A cysteine, set in a helix among alanines and a valine, marked the site on this RidA family protein from Betaproteobacteria. Arginines and acidic residues bordered that nonpolar patch. All structures and binding changes described here came from computation, with nothing measured at the bench.

The target sequence was: MGVVAPGSRLVFVAGQGGETEDGRLPPDFSGQARQALANLCVALAAAGAEPADVVKLTVLIVDHDETRLRVLGEALDRVWGAAMKPTCTLIPVPRLALDGMLFEVEALAALPA

The starting nanobody was: QVQLVESGGGLVQAGGSLRLSCAASGRTSSILVTGWFRQAPGKEREIVGAIFNILDDTYYADSVRGRVTISRDYAQNTVYLQMNSLKPEDTAVYYCAAGTTYNRALVSDPSNYKYWGQGTQVTVSS

Predicted starting complex, target first:
């Protein structure tokens, strides 16, 4: 459960796909998931936030199955480790905005007043 | 909230090798970059290299490129700095540092790092 203190500043991070800096997509799900989380962390830093400030994640996965669930868990562990992860909703979707996209993540973070 | 402990320092002859360890404990959950810095007497603290969590990519300062390797052990929460072909000018106190933001442009800037170890001495004799 995530609870936001009174007076907090909210940061809404738009959905991040797995595009590399040059705009290409890794060919595999694991590569896209890790790249999307790296992109999320870049966006958080630009707003003055860090992963510990995130209170909610929403992930969108094309062709979801339990193998991809395990891959998601491993990717989240690279960001949050063994500590308490943000609340997270996983939504299987038929496709994402662009052909070849397999993974997208959006986040809500809260910064102290 | 995060403690970093360096180990593996010591005296080594020029041309030798040494592996430093940085063990992290406490609230390690948001560490996204681990950097190795060094400070020689009378000099400013300077980056040696860094490793980023998510993609495992690395950065190395030009002064050590080709002679050092940074790796990590996720199970032990430990980052290693392997130094080879050591030179007397590598003599310094080596510091492990951890950052909680993912900002590659600031990898060399000590202000990008929130947590610091106490340092371990490396002395390279000629």
């Amino acid at each position: 459960m995530g609870v936001v203190a009174p007076g907090s500043r909210l940061v809404f991070v738009a959905g991040q796909g797995g595009e590399t800096e040059d705009g290409r997509l890794p060919p595999d799900f694991s590569g896209q998931a890790r790249q999307a989380l790296a992109n999320l962390c870049v966006a958080l830093a630009a707003a003055g936030a860090e992963p510990a400030d995130v209170v909610k994640l929403t992930v969108l996965i094309v062709d979801h199955d339990e193998t991809r669930l395990r891959v998601l868990g491993e990717a989240l562990d690279r960001v949050w480790g063994a500590a308490m992860k943000p609340t997270c909703t996983l939504i299987p979707v038929p496709r994402l905005a662009l052909d070849g996209m397999l993974f997208e993540v959006e986040a809500l973070a809260a910064l102290p007043a | 909230q995060v403690q970093l402990v360096e180990s593996g320092g010591g005296l080594v002859q020029a041309g030798g090798s040494l592996r430093l360890s940085c063990a992290a404990s406490g609230r390690t959950s948001s560490i996204l970059v681990t950097g190795w810095f060094r400070q020689a007497p009378g000099k400013e603290r300077e980056i040696v290299g860094a490793i980023f969590n998510i993609l495992d990519d690395t950065y190395y300062a030009d002064s050590v490129r080709g002679r050092v390797t940074i790796s990590r052990d996720y199970a032990q929460n430990t980052v290693y700095l392997q130094m080879n072909s050591l030179k007397p000018e590598d003599t310094a106190v080596y510091y492990c540092a951890a950052g909680t933001t993912y900002n590659r442009a600031l990898v060399s800037d000590p202000s990008n790092y929130k947590y610091w170890g106490q340092g371990t001495q490396v002395t390279v004799s000629s």

With each chain numbered sequentially, the nanobody's CDR1 lay against target Cys41, Pro51, Val79 and Trp80. CDR2 spanned the target's Arg34 and Arg78, and CDR3 reached its Val42 and Glu50. Each candidate was built on the best design so far and compared with it.

The first candidate, D56G in CDR2, was predicted to be deleterious. Asp56 had formed a salt bridge with target Arg78, and without it the nanobody could not be placed confidently. Glycine removes the charge and loosens the backbone, and either could have mattered.

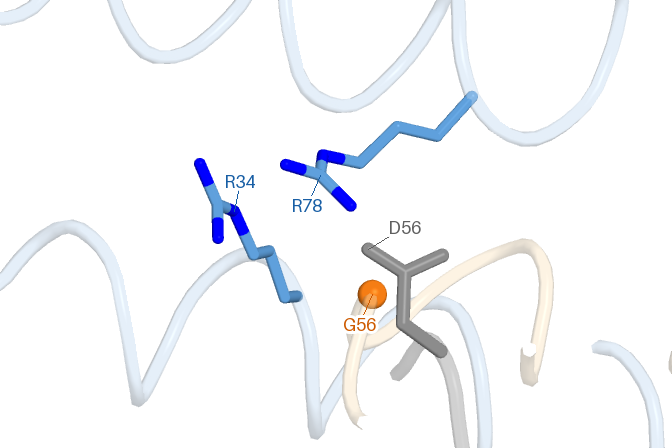
D56G beside target Arg34 and Arg78, with the old side chain gray, the new one orange and target residues blue. Only one of the repeated predictions is pictured each time, with dashes for its possible hydrogen bonds; the text goes by what most predictions agree on, which may be fewer bonds.

L32M/Y102M was also predicted to be deleterious. Leu32 in CDR1 had packed against target Cys41, Pro51 and Val79, and Tyr102 in CDR3 against Ala38, Cys41 and Val42. Flexible methionines may have covered this patch less firmly, but no reliable pose emerged to separate their effects.

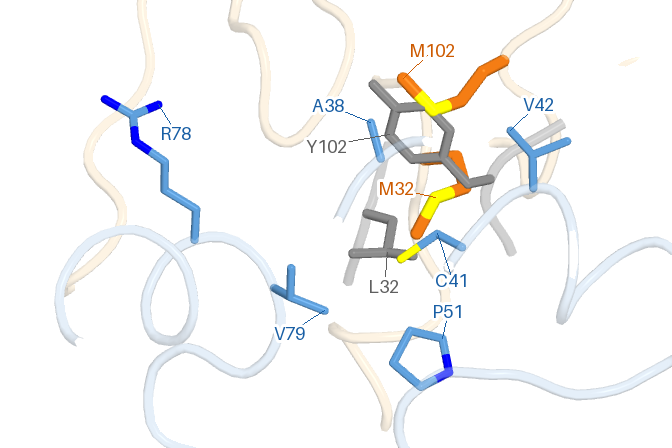
L32M/Y102M near target Ala38, Cys41, Val42, Pro51 and Val79.

For L32W, the prediction was strongly deleterious. The complex became uncertain, suggesting that an indole was too bulky for the space leucine had occupied between target Cys41, Pro51 and Val79.

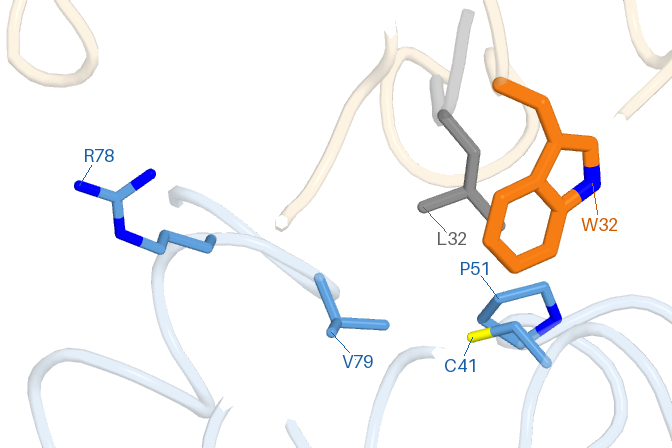
L32W with target Cys41, Pro51, Arg78 and Val79.

S29T/L32F, both in CDR1, was predicted to be beneficial and was carried forward. Ser29 had rested on target Trp80 and Ala83. In a shifted pose, Thr29 packed against Pro51, Ala52 and Trp80 and hydrogen-bonded to Glu50 and the Ala52 backbone. Phe32 kept the contact with target Cys41 but traded Pro51 and Val79 for Val42 and Ala45, a nonpolar helical surface plausibly suited to a flat ring.

The nanobody's Arg27 also gained salt bridges with target Glu50 and Asp53, while its Thr100 lost a hydrogen bond to Glu50 and its Tyr102 left Cys41. Neither mutation could be credited alone.

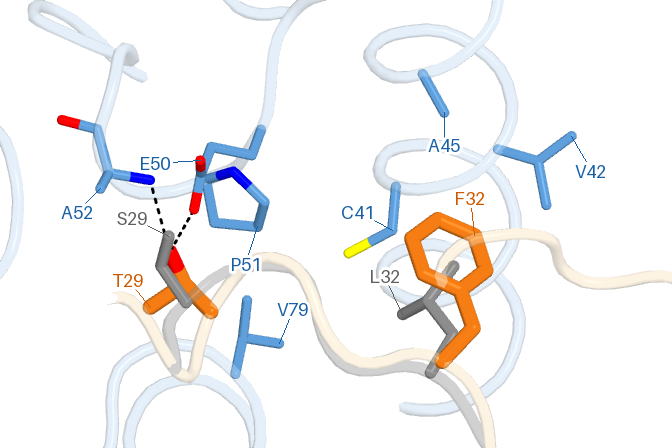
S29T/L32F near target Cys41, Val42, Ala45, Glu50 and Ala52, with the old binder laid onto the new pose.

The CDR2 pair I54W/D56F was predicted to be strongly deleterious. Ile54 had fitted among target Arg34, Ala38, Cys41 and Val79, with a backbone hydrogen bond to Arg78. Tryptophan probably crowded that space, while phenylalanine could not replace the Asp56 salt bridge. No dependable model of the complex resulted.

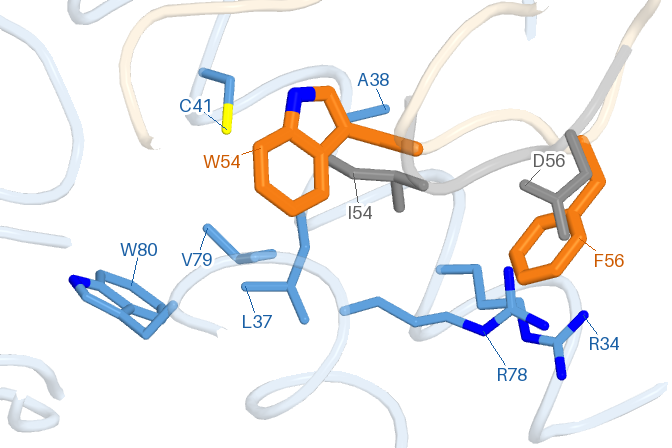
I54W/D56F laid onto the earlier pose, near target Arg34, Ala38, Cys41, Arg78 and Val79.

F32G came out as deleterious in the prediction. The ring's packing on target Cys41, Val42 and Ala45 disappeared, and glycine made no lasting contact. The nanobody's Tyr102 returned to Cys41, apparently without making up for the lost hydrophobic surface.

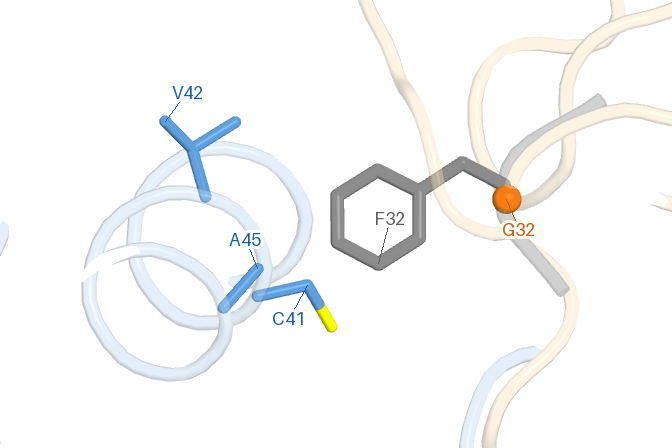
F32G opposite target Cys41, Val42 and Ala45.

A strongly deleterious effect was predicted for L55R in CDR2. Leu55 had lain against target Arg34, Gln35 and Ala38, whereas the variant had no well-defined placement. Leucine can pack along an arginine's aliphatic stem, but a second positive charge there may have been repelled.

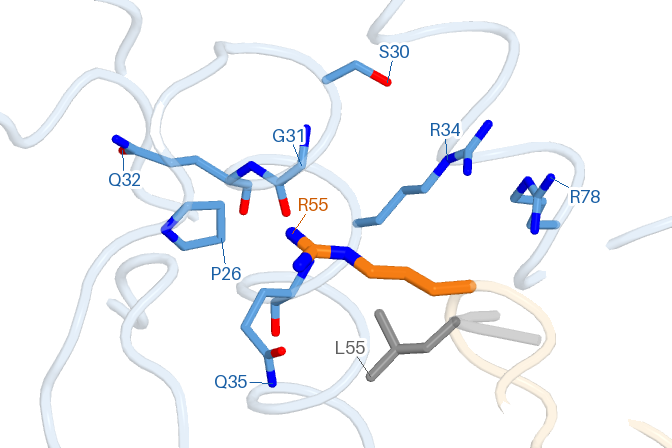
L55R laid onto the earlier pose, near target Arg34, Gln35 and Arg78.

S30E in CDR1 was likewise predicted to be strongly deleterious. Ser30 had made a backbone hydrogen bond with target Glu50. Glutamate could in principle keep that bond, so the loss of a reliable pose more likely reflected two neighboring carboxylates repelling each other.

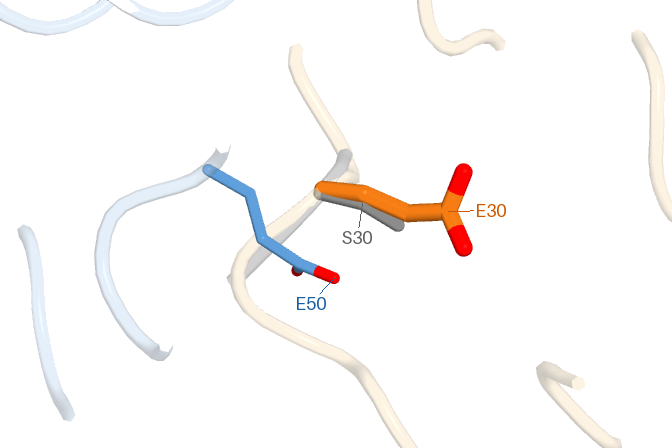
S30E beside target Glu50.

With T29I, the predicted effect was strongly deleterious. Thr29 had hydrogen-bonded to target Glu50 and the Ala52 backbone, and the isoleucine variant did not dock convincingly. Isoleucine keeps the β-branch but is larger and lacks the hydroxyl, which pointed to a need for a small polar group.

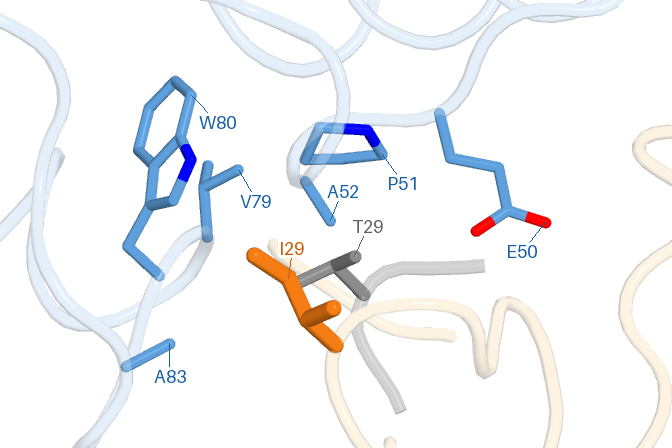
T29I among target Glu50, Pro51, Ala52 and Trp80.

I54G/D56I was predicted to be strongly deleterious too. It removed both the Ile54 side chain from between target Ala38 and Val79 and the Asp56 charge from beside target Arg78, leaving the binding mode unresolved. Since D56G had been unfavorable by itself, the glycine's share was unclear.

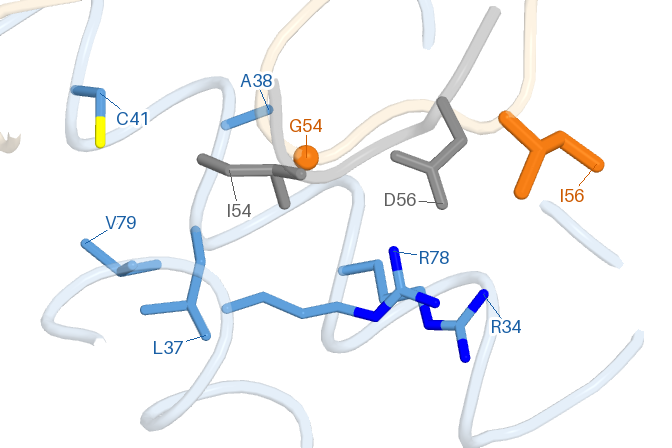
I54G/D56I laid onto the earlier pose, near target Ala38, Cys41, Arg78 and Val79.

I54V was predicted to be beneficial and joined the best design so far. Valine kept the packing on target Ala38 and Val79 and the backbone hydrogen bond to Arg78, while exchanging Arg34 and Cys41 for Leu37. The nanobody's framework Arg72 gained a hydrogen bond to the Arg78 backbone. Being one carbon smaller perhaps let the residue seat more comfortably between the helices.

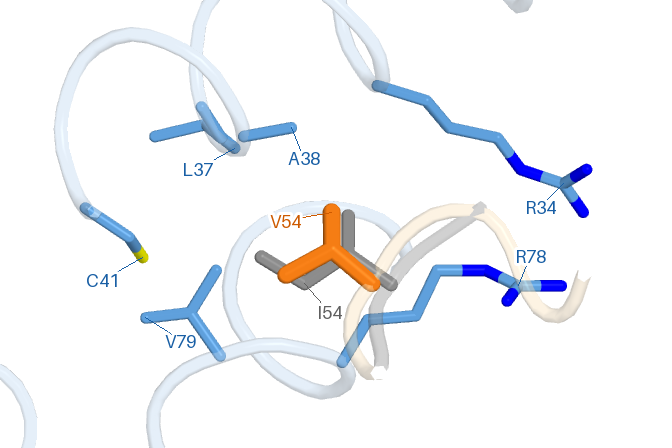
I54V among target Arg34, Leu37, Ala38, Cys41 and Val79.

The prediction for T29R/L55T was strongly deleterious. Arginine put a long side chain where Thr29 had nestled against target Pro51, Ala52 and Trp80, and threonine offered less nonpolar surface than Leu55 had to target Arg34, Gln35 and Ala38. Either could explain why no trustworthy pose was found.

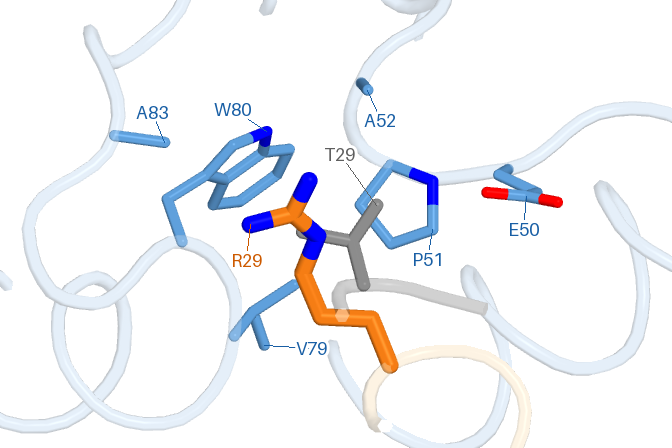
T29R with target Glu50, Pro51, Ala52 and Trp80.

T58I/Y102H was predicted to be beneficial, and both mutations were kept. Position 58 in CDR2 made no persistent target contact before or after, and His102 packed on target Val42 as tyrosine had. The nanobody's Arg72 lost its hydrogen bond to the target, so the contacts did not explain the gain.

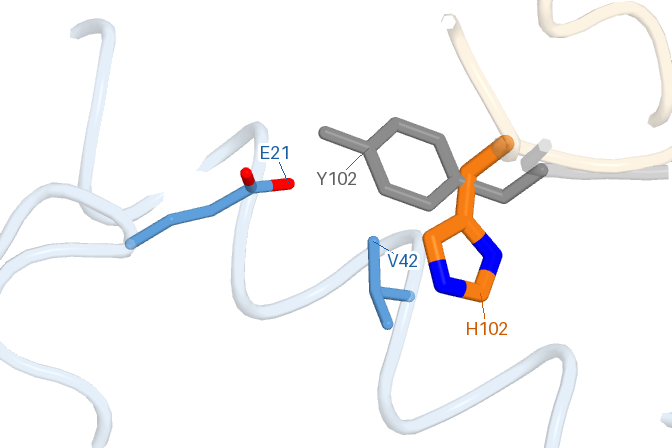
Y102H near target Glu21 and Val42.

T29W/F32V had a strongly deleterious predicted effect. Tryptophan replaced the small hydrogen-bonding residue beside target Glu50 and Ala52, and valine had less reach than Phe32 toward target Cys41, Val42 and Ala45. The resulting model was too uncertain to apportion the loss.

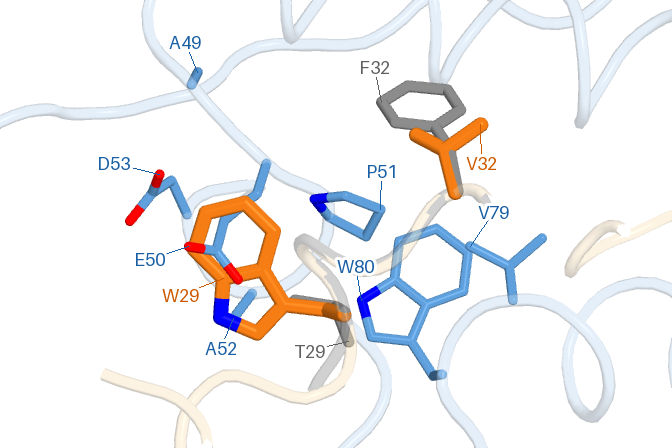
T29W/F32V laid onto the earlier pose, near target Glu50, Pro51, Ala52 and Trp80.

F52H/T101P/S111N was predicted to be beneficial and became the best design so far. None of the original residues had touched the target consistently. Now Pro101 in CDR3 packed against target Cys41, Val42 and Ala45, His52 in CDR2 grazed Ala38, and Asn111 in CDR3 remained out of contact.

On the nanobody, Phe32 moved from target Ala45 to Ala38, and His102 left Val42. Leu55 gained a backbone hydrogen bond to target Arg34, and Asp56 added packing on Arg78. Proline's rigid, nonpolar ring was a plausible contributor, though it was never tested alone.

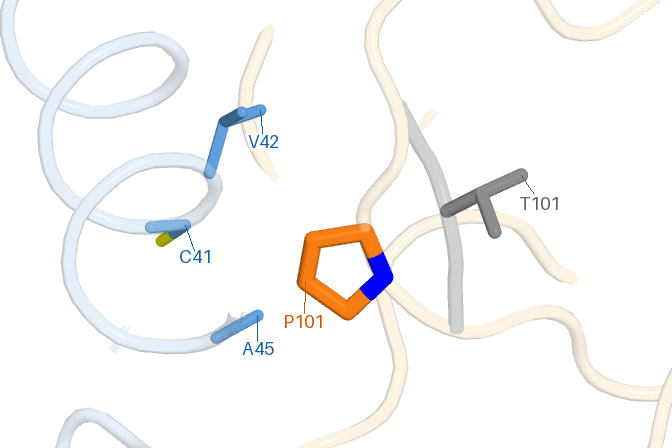
T101P against target Cys41, Val42 and Ala45, with the old binder laid onto the new pose.

L106E in CDR3 was predicted to be deleterious. Neither side chain engaged the target steadily, yet the nanobody's Phe32, Asp56 and Pro101 lost packing on target Ala38, Arg78 and Cys41, respectively. The effect seemed indirect, perhaps through the shape of CDR3.

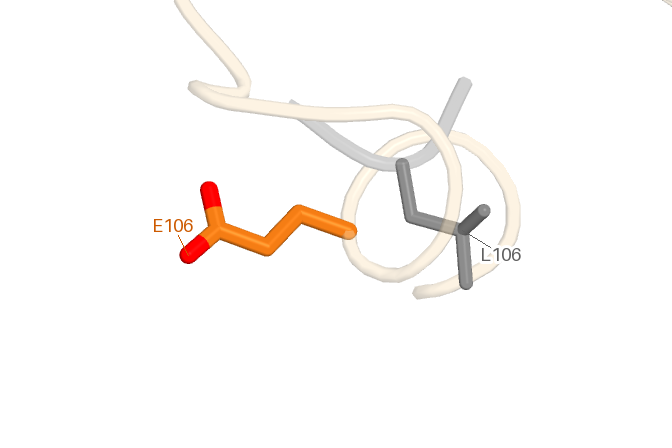
L106E, with no target residue close enough to be drawn.

The best design overall combined S29T/L32F/F52H/I54V/T58I/T101P/Y102H/S111N. It had a confidently modelled interface and was predicted to bind far better than the starting nanobody.

Its sequence was: QVQLVESGGGLVQAGGSLRLSCAASGRTTSIFVTGWFRQAPGKEREIVGAIHNVLDDIYYADSVRGRVTISRDYAQNTVYLQMNSLKPEDTAVYYCAAGTPHNRALVSDPNNYKYWGQGTQVTVSS

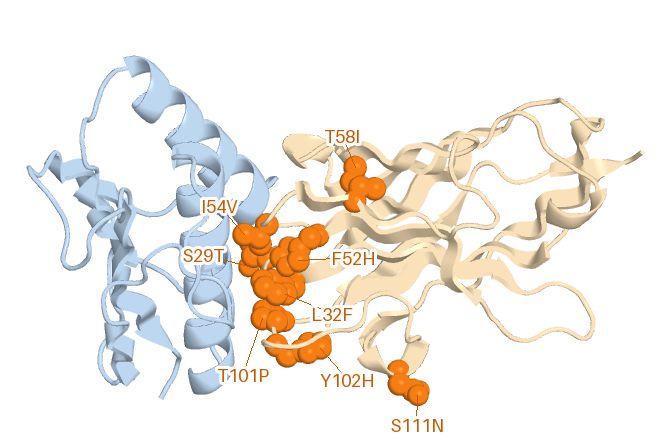
The final complex, with the target pale blue, the binder pale orange and side chains that differ from the start as orange spheres.

The predictions favored nonpolar cover for the target's Ala38, Cys41, Val42 and Ala45, supplied by the binder's Phe32 and Pro101. Compact Val54 suited target Leu37 and Val79, and Leu55 suited the surface beside target Arg34. Around this core, they favored an acid at binder position 56 for target Arg78, which framework Arg72 and Tyr74 also held. A small hydroxyl-bearing residue at position 29 suited target Glu50 and Ala52. In the final model, the binder's Arg27 paired with target Glu50 and Asp53, and its Arg104 with Glu21.

The predictions disfavored larger side chains at binder position 29, tryptophan or glycine at 32, and loss of the acid at 56. They also argued against like charges facing each other, as with Glu30 near target Glu50 or Arg55 near target Arg34, and against glutamate at 106, even though that position made no steady contact.